The target is a lipocalin-like domain-containing protein from Aspergillus.

Target sequence: MPSATGALSANFNNFTGKWNVEGYEAELHGNFSQSVENWQSDATLEYDNVQDLVGTFSVQSGPSYVGVLDISLTLTNQAGKQIKITGPLSSPISQRTPIAGQGSWSIRM

Starting nanobody, numbered sequentially along the chain: QVQLVESGGGLVQAGDSLRLACAASGITSGLVMMGWFRQAPGKEREYIARITMSDGSTYYADSVKGRYTISRDNAKNTAYLQMNSLKPEDTANYYCAALFRYSSGYGSGYEAYWGQGTQVTVSS

This is the structural model for those sequences.
Amino acid sequence: MPSATGALSANFNNFTGKWNVEGYEAELHGNFSQSVENWQSDATLEYDNVQDLVGTFSVQSGPSYVGVLDISLTLTNQAGKQIKITGPLSSPISQRTPIAGQGSWSIRM
Amino acid sequence: QVQLVESGGGLVQAGDSLRLACAASGITSGLVMMGWFRQAPGKEREYIARITMSDGSTYYADSVKGRYTISRDNAKNTAYLQMNSLKPEDTANYYCAALFRYSSGYGSGYEAYWGQGTQVTVSS
Repeated sequence: MPSATGALSANFNNFTGKWNVEGYEAELHGNFSQSVENWQSDATLEYDNVQDLVGTFSVQSGPSYVGVLDISLTLTNQAGKQIKITGPLSSPISQRTPIAGQGSWSIRM
Repeated sequence: QVQLVESGGGLVQAGDSLRLACAASGITSGLVMMGWFRQAPGKEREYIARITMSDGSTYYADSVKGRYTISRDNAKNTAYLQMNSLKPEDTANYYCAALFRYSSGYGSGYEAYWGQGTQVTVSS
């Protein structure tokens, strides 16, 4: 499973992330369905193909959470491909919170 | 299975120092990070400090910055919390936590383990 290391952070319900994926700069932006404390993570992106990092996605409720010590997001794009983001939190947050949401990718050379 | 055992708590006077230890045992491959939390009576659990095991980088809560120091001994899978200039408001149950990275057939992720806590009581 290909992976890339990068960063993901959130302010309340807004999240942004950035990875270098096979030479491309892959960014995502989105919103969770509920607010959580502000956080950041040196996060790992796991993907099948770099072409899956395009368009819109949902953050799947159920497997996705933030806290207390880590984050795990399962994204599903419009083609049904799953992309996983996991990482430690730079500082812990108060509760492990199940999360859902949506967003989009922006990829450039 | 991983177990975390804290030690070093006790009753001390204001101004004293105390050193806590947290040792991880069992299958310890994948240990990424160890940290300390505390919980005073009637209060929510508070994050104190954490250390990344691979490179020793640290983070501290503002409430303890400058007074507490976290360190590690990778050979013993142990994190230490040196607490200086203790105040009565530092009285709490102190918990160790450890974060492990794992891999499964559905990808990889993290799992956190918690110790049972060690009591620190600071009298004036």

All structures and binding effects here are computed, and none has been checked by experiment.

How does Y106E+Y110N compare with the starting nanobody, the initial template?

Prediction: It underperforms in silico. Binder Tyr106 has no steady contact, but Tyr110, also in CDR3, lies against target Asp70, Thr86, Gly87 and Pro88. The mutant cannot be placed reliably, plausibly because that ring is lost, though either substitution could contribute.

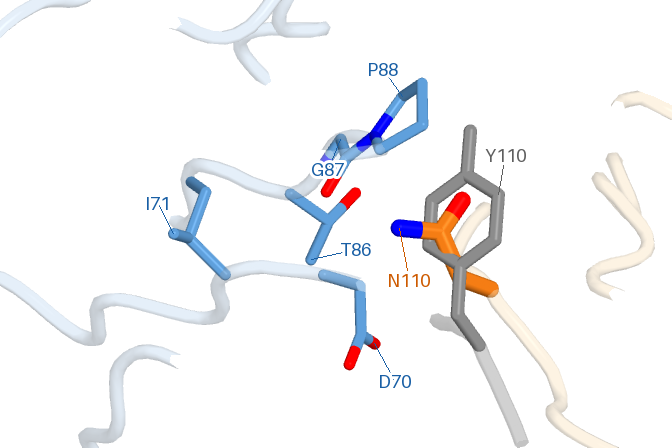
Y110N near target Asp70, Thr86, Gly87 and Pro88, with the old side chain gray, the new one orange and target residues blue. These views use one predicted model apiece and draw its polar contacts as dashes; the text goes by what most predictions agree on, which may be fewer bonds.

What does A98I+G109A do in CDR3?

Prediction: The pair is expected to be very harmful. Binder Ala98 only grazes target Leu69, as binder Gly109 does target Thr86. Enlarging both leaves the binding pose uncertain, perhaps through crowding at either site.

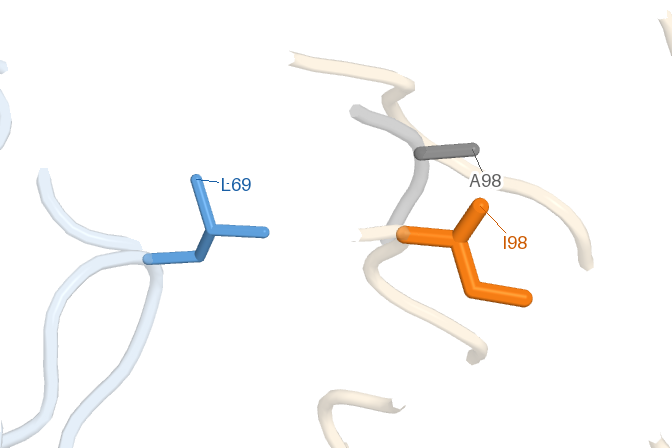
A98I beside target Leu69.

How does G107R+Y110Q fare?

Prediction: It underperforms badly in silico. Binder Gly107, which brushes target Glu46, becomes bulky and charged, while the Tyr110 ring is again removed. No dependable pose emerges, and the two effects cannot be separated.

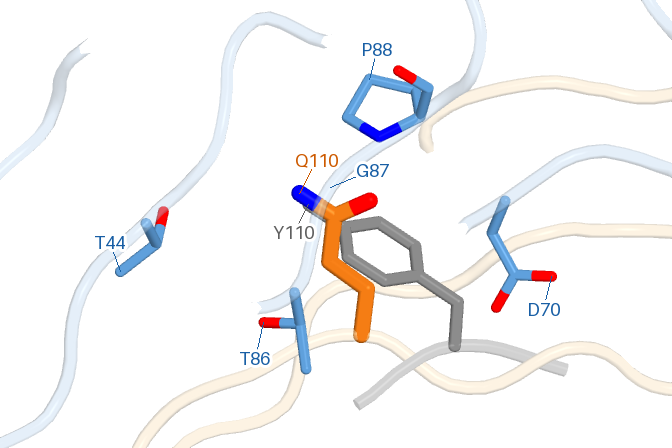
Y110Q near target Asp70, Thr86, Gly87 and Pro88.

What happens with R50G in CDR2?

Prediction: The substitution is predicted to be harmless, with no gain. Binder Arg50 hydrogen-bonds to the backbone of target Ser90, whereas glycine makes no lasting contact, so this bond appears dispensable.

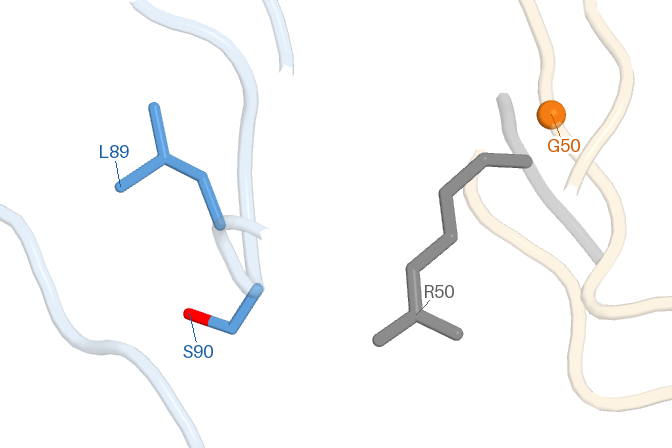
R50G beside target Leu89 and Ser90.

What about A97L, at the base of CDR3?

Prediction: This mutant underperforms in silico. Binder Ala97 just reaches target Leu69, and with leucine the complex is no longer modelled confidently. There may be little room for a larger side chain.

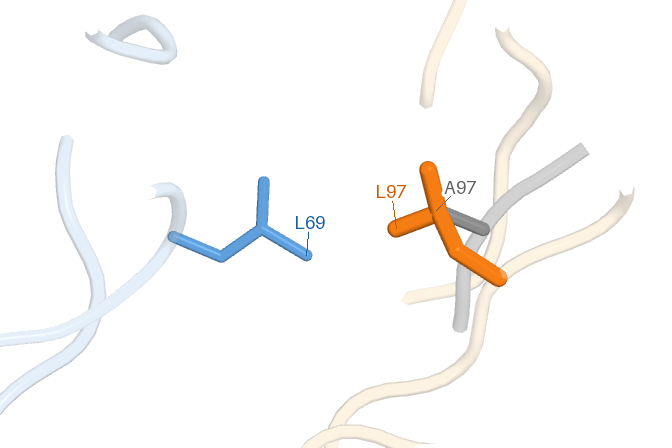
A97L next to target Leu69.

What is the effect of G109L+Y110R?

Prediction: Severe harm is predicted. The binder's flexible glycine near target Thr86 gains bulk, and its ring over target Thr86 to Pro88 becomes a charged chain. Either could explain why no clear pose is found.

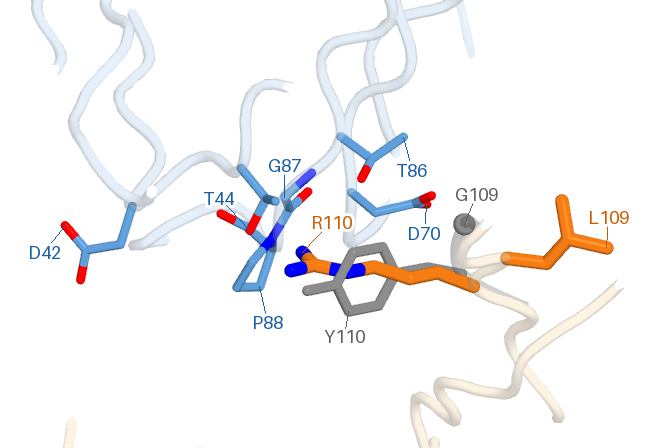
G109L+Y110R overlaid on the template's pose, near target Asp70, Thr86, Gly87 and Pro88.

How does R50Q compare?

Prediction: It roughly matches the template in silico. Glutamine preserves the hydrogen bond to the target's Ser90 backbone and also rests against target Pro92, without evident benefit. Arg50 stays.

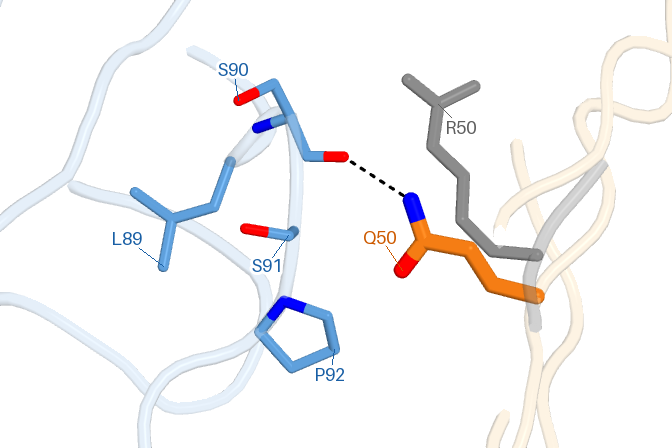
R50Q alongside target Leu89 to Pro92.

And R50E?

Prediction: Glutamate is predicted to be very harmful. The pose that held binder Arg50 against target Ser90 becomes unreliable. Since glycine and the similarly sized glutamine are tolerated, negative charge is the likely problem.

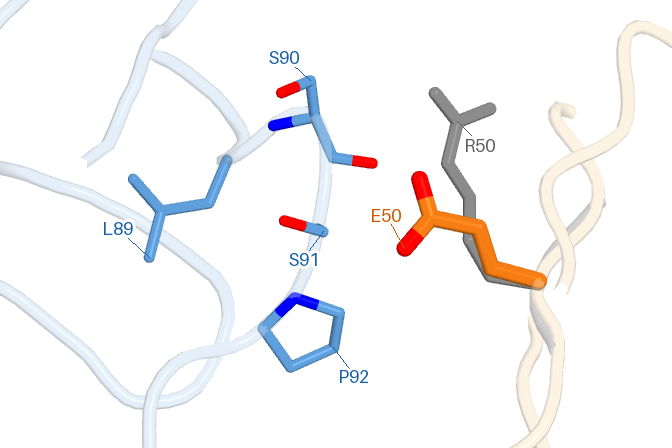
R50E overlaid on the template's pose, alongside target Leu89 to Pro92.

What does Y106F change?

Prediction: Computed binding is essentially unchanged. Neither ring holds a steady contact with the target, suggesting that the binder's tyrosine hydroxyl matters little. The substitution is not kept.

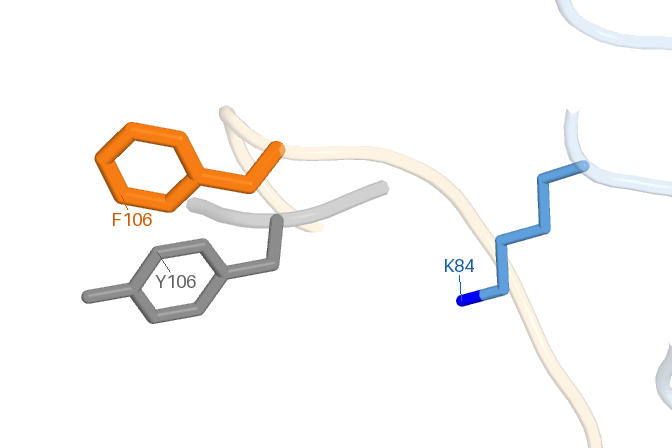
Y106F with target Lys84.

How does G107N perform?

Prediction: It is neutral in silico. Binder Gly107 skims target Glu46, and asparagine skims both Glu46 and Lys84 without engaging either firmly. The starting nanobody remains the template.

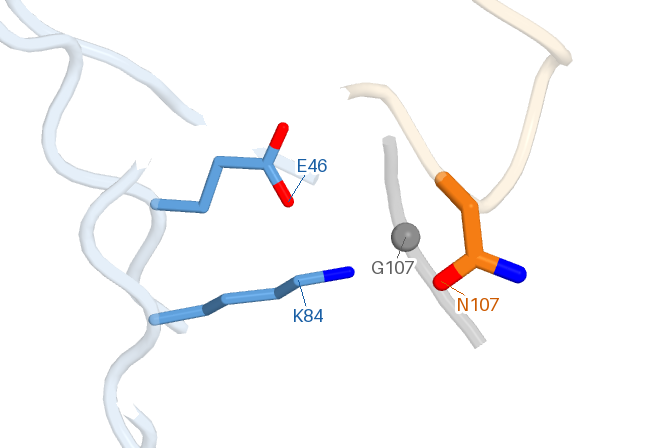
G107N near target Glu46 and Lys84.

What follows from M34I in CDR1?

Prediction: This mutant far outperforms the template in silico and replaces it. Neither methionine nor isoleucine contacts the target steadily. Elsewhere, the framework gains backbone hydrogen bonds from binder Arg45 to target Gln95 and from binder Tyr47 to target Ser94, while binder Phe37 loses contact with target Pro92. The branched isoleucine may act indirectly, altering the nanobody's internal packing and thus how it sits.

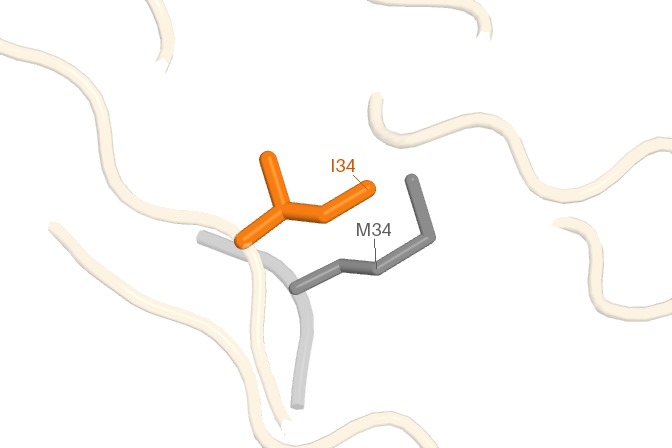
M34I, with no target residue close enough to draw.

How does the new template respond to L99M?

Prediction: The substitution is predicted to be highly harmful. Binder Leu99, in CDR3, nestles against target Leu69, Asp70 and Pro88, but methionine yields no trustworthy pose. Both are hydrophobic, so leucine's branched shape probably matters.

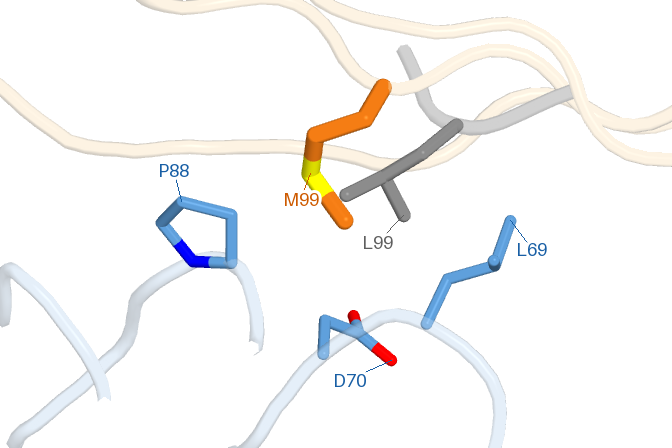
L99M among target Leu69, Asp70 and Pro88.

What comes of G107S+A112T in CDR3?

Prediction: The pair is predicted to be helpful, and both join M34I in the template. Where glycine only brushed target Glu46, the hydroxyl-bearing Ser107 hydrogen-bonds to it, and binder Ser108 gains a backbone hydrogen bond to target Lys84. Binder Ala112 has no steady contact in the preceding template, while Thr112 lightly touches target Val68, Leu69 and Asp70. The new bonds could explain the gain, but neither substitution is tested alone.

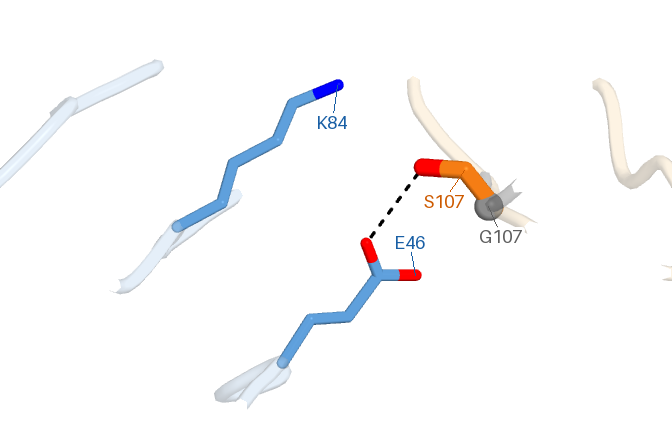
G107S near target Glu46 and Lys84.

Where does A97Y lead?

Prediction: It underperforms by a wide margin in silico. Tyrosine presses against target Leu69, which alanine hardly reached, and binder Thr112 now does too. However, binder Met33 loses its contact with Leu69, and the framework's backbone bonds to target Ser94 and Gln95 disappear. As with leucine here, extra bulk seems to disturb the wider fit.

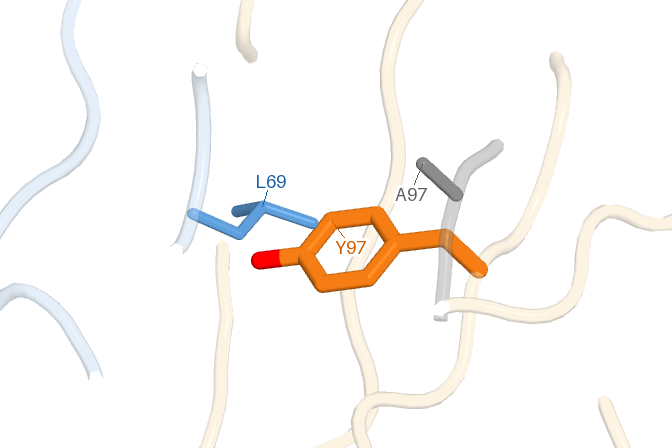
A97Y next to target Leu69.

What is the result of F100V?

Prediction: It is predicted to be harmless but no better, and is not kept. Neither residue at this CDR3 position makes a persistent target contact, which may explain the tolerance.

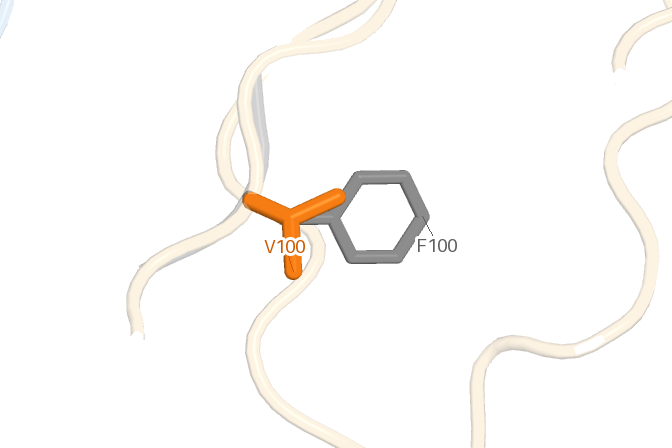
F100V, with no target residue near enough to show.

How does Y110K fare?

Prediction: It underperforms sharply in silico. Replacing the binder's ring against target Asp70, Thr86, Gly87 and Pro88 leaves no credible pose, even though lysine could in principle pair with Asp70. This single substitution suggests that tyrosine's broad, flat surface matters, consistent with the double mutants that remove it.

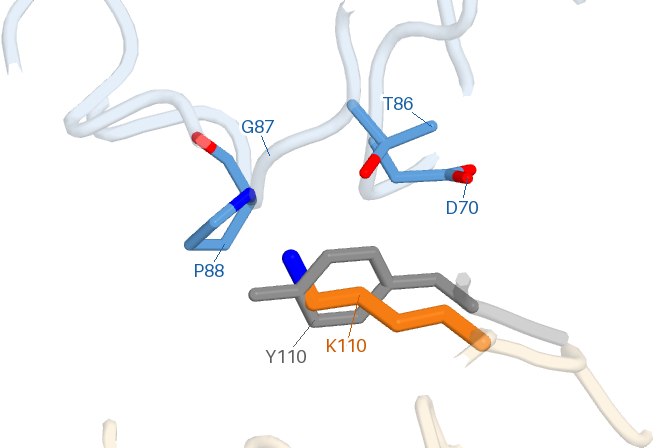
Y110K overlaid on the template's pose, near target Asp70, Thr86, Gly87 and Pro88.

Which design is best overall?

The nanobody carrying M34I+G107S+A112T far outperforms the start in silico, and its interface is modelled with confidence.

Final sequence: QVQLVESGGGLVQAGDSLRLACAASGITSGLVMIGWFRQAPGKEREYIARITMSDGSTYYADSVKGRYTISRDNAKNTAYLQMNSLKPEDTANYYCAALFRYSSGYSSGYETYWGQGTQVTVSS

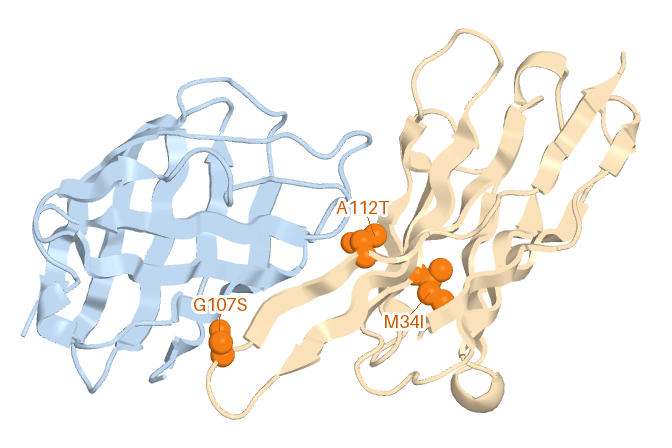
The final complex, with the target pale blue, the binder pale orange and the M34I+G107S+A112T side chains as orange spheres.

What does this target want from a binder?

The predictions favor close-fitting hydrophobic and aromatic side chains over target Val68 to Asp70 and Thr86 to Pro88. A branched leucine at binder position 99 and a tyrosine at 110 have the clearest support. Binder Met33, Phe37 and Trp114 complete this patch, though they are never varied.

Around it, the models favor hydrogen bonds: small polar binder Ser107 and Ser108 toward target Glu46, Ser108 also toward target Lys84, and framework Arg45 and Tyr47 toward target Ser94 and Gln95. Isoleucine at binder position 34 appears to support the framework contacts indirectly. Binder positions 50, 100 and 106 allow some variation.

The predictions argue against glutamate at binder position 50, bulk at 97, methionine at 99 and polar or charged replacements for Tyr110. Keeping binder Ala98 and Gly109 small also looks prudent, although they are changed only in double mutants.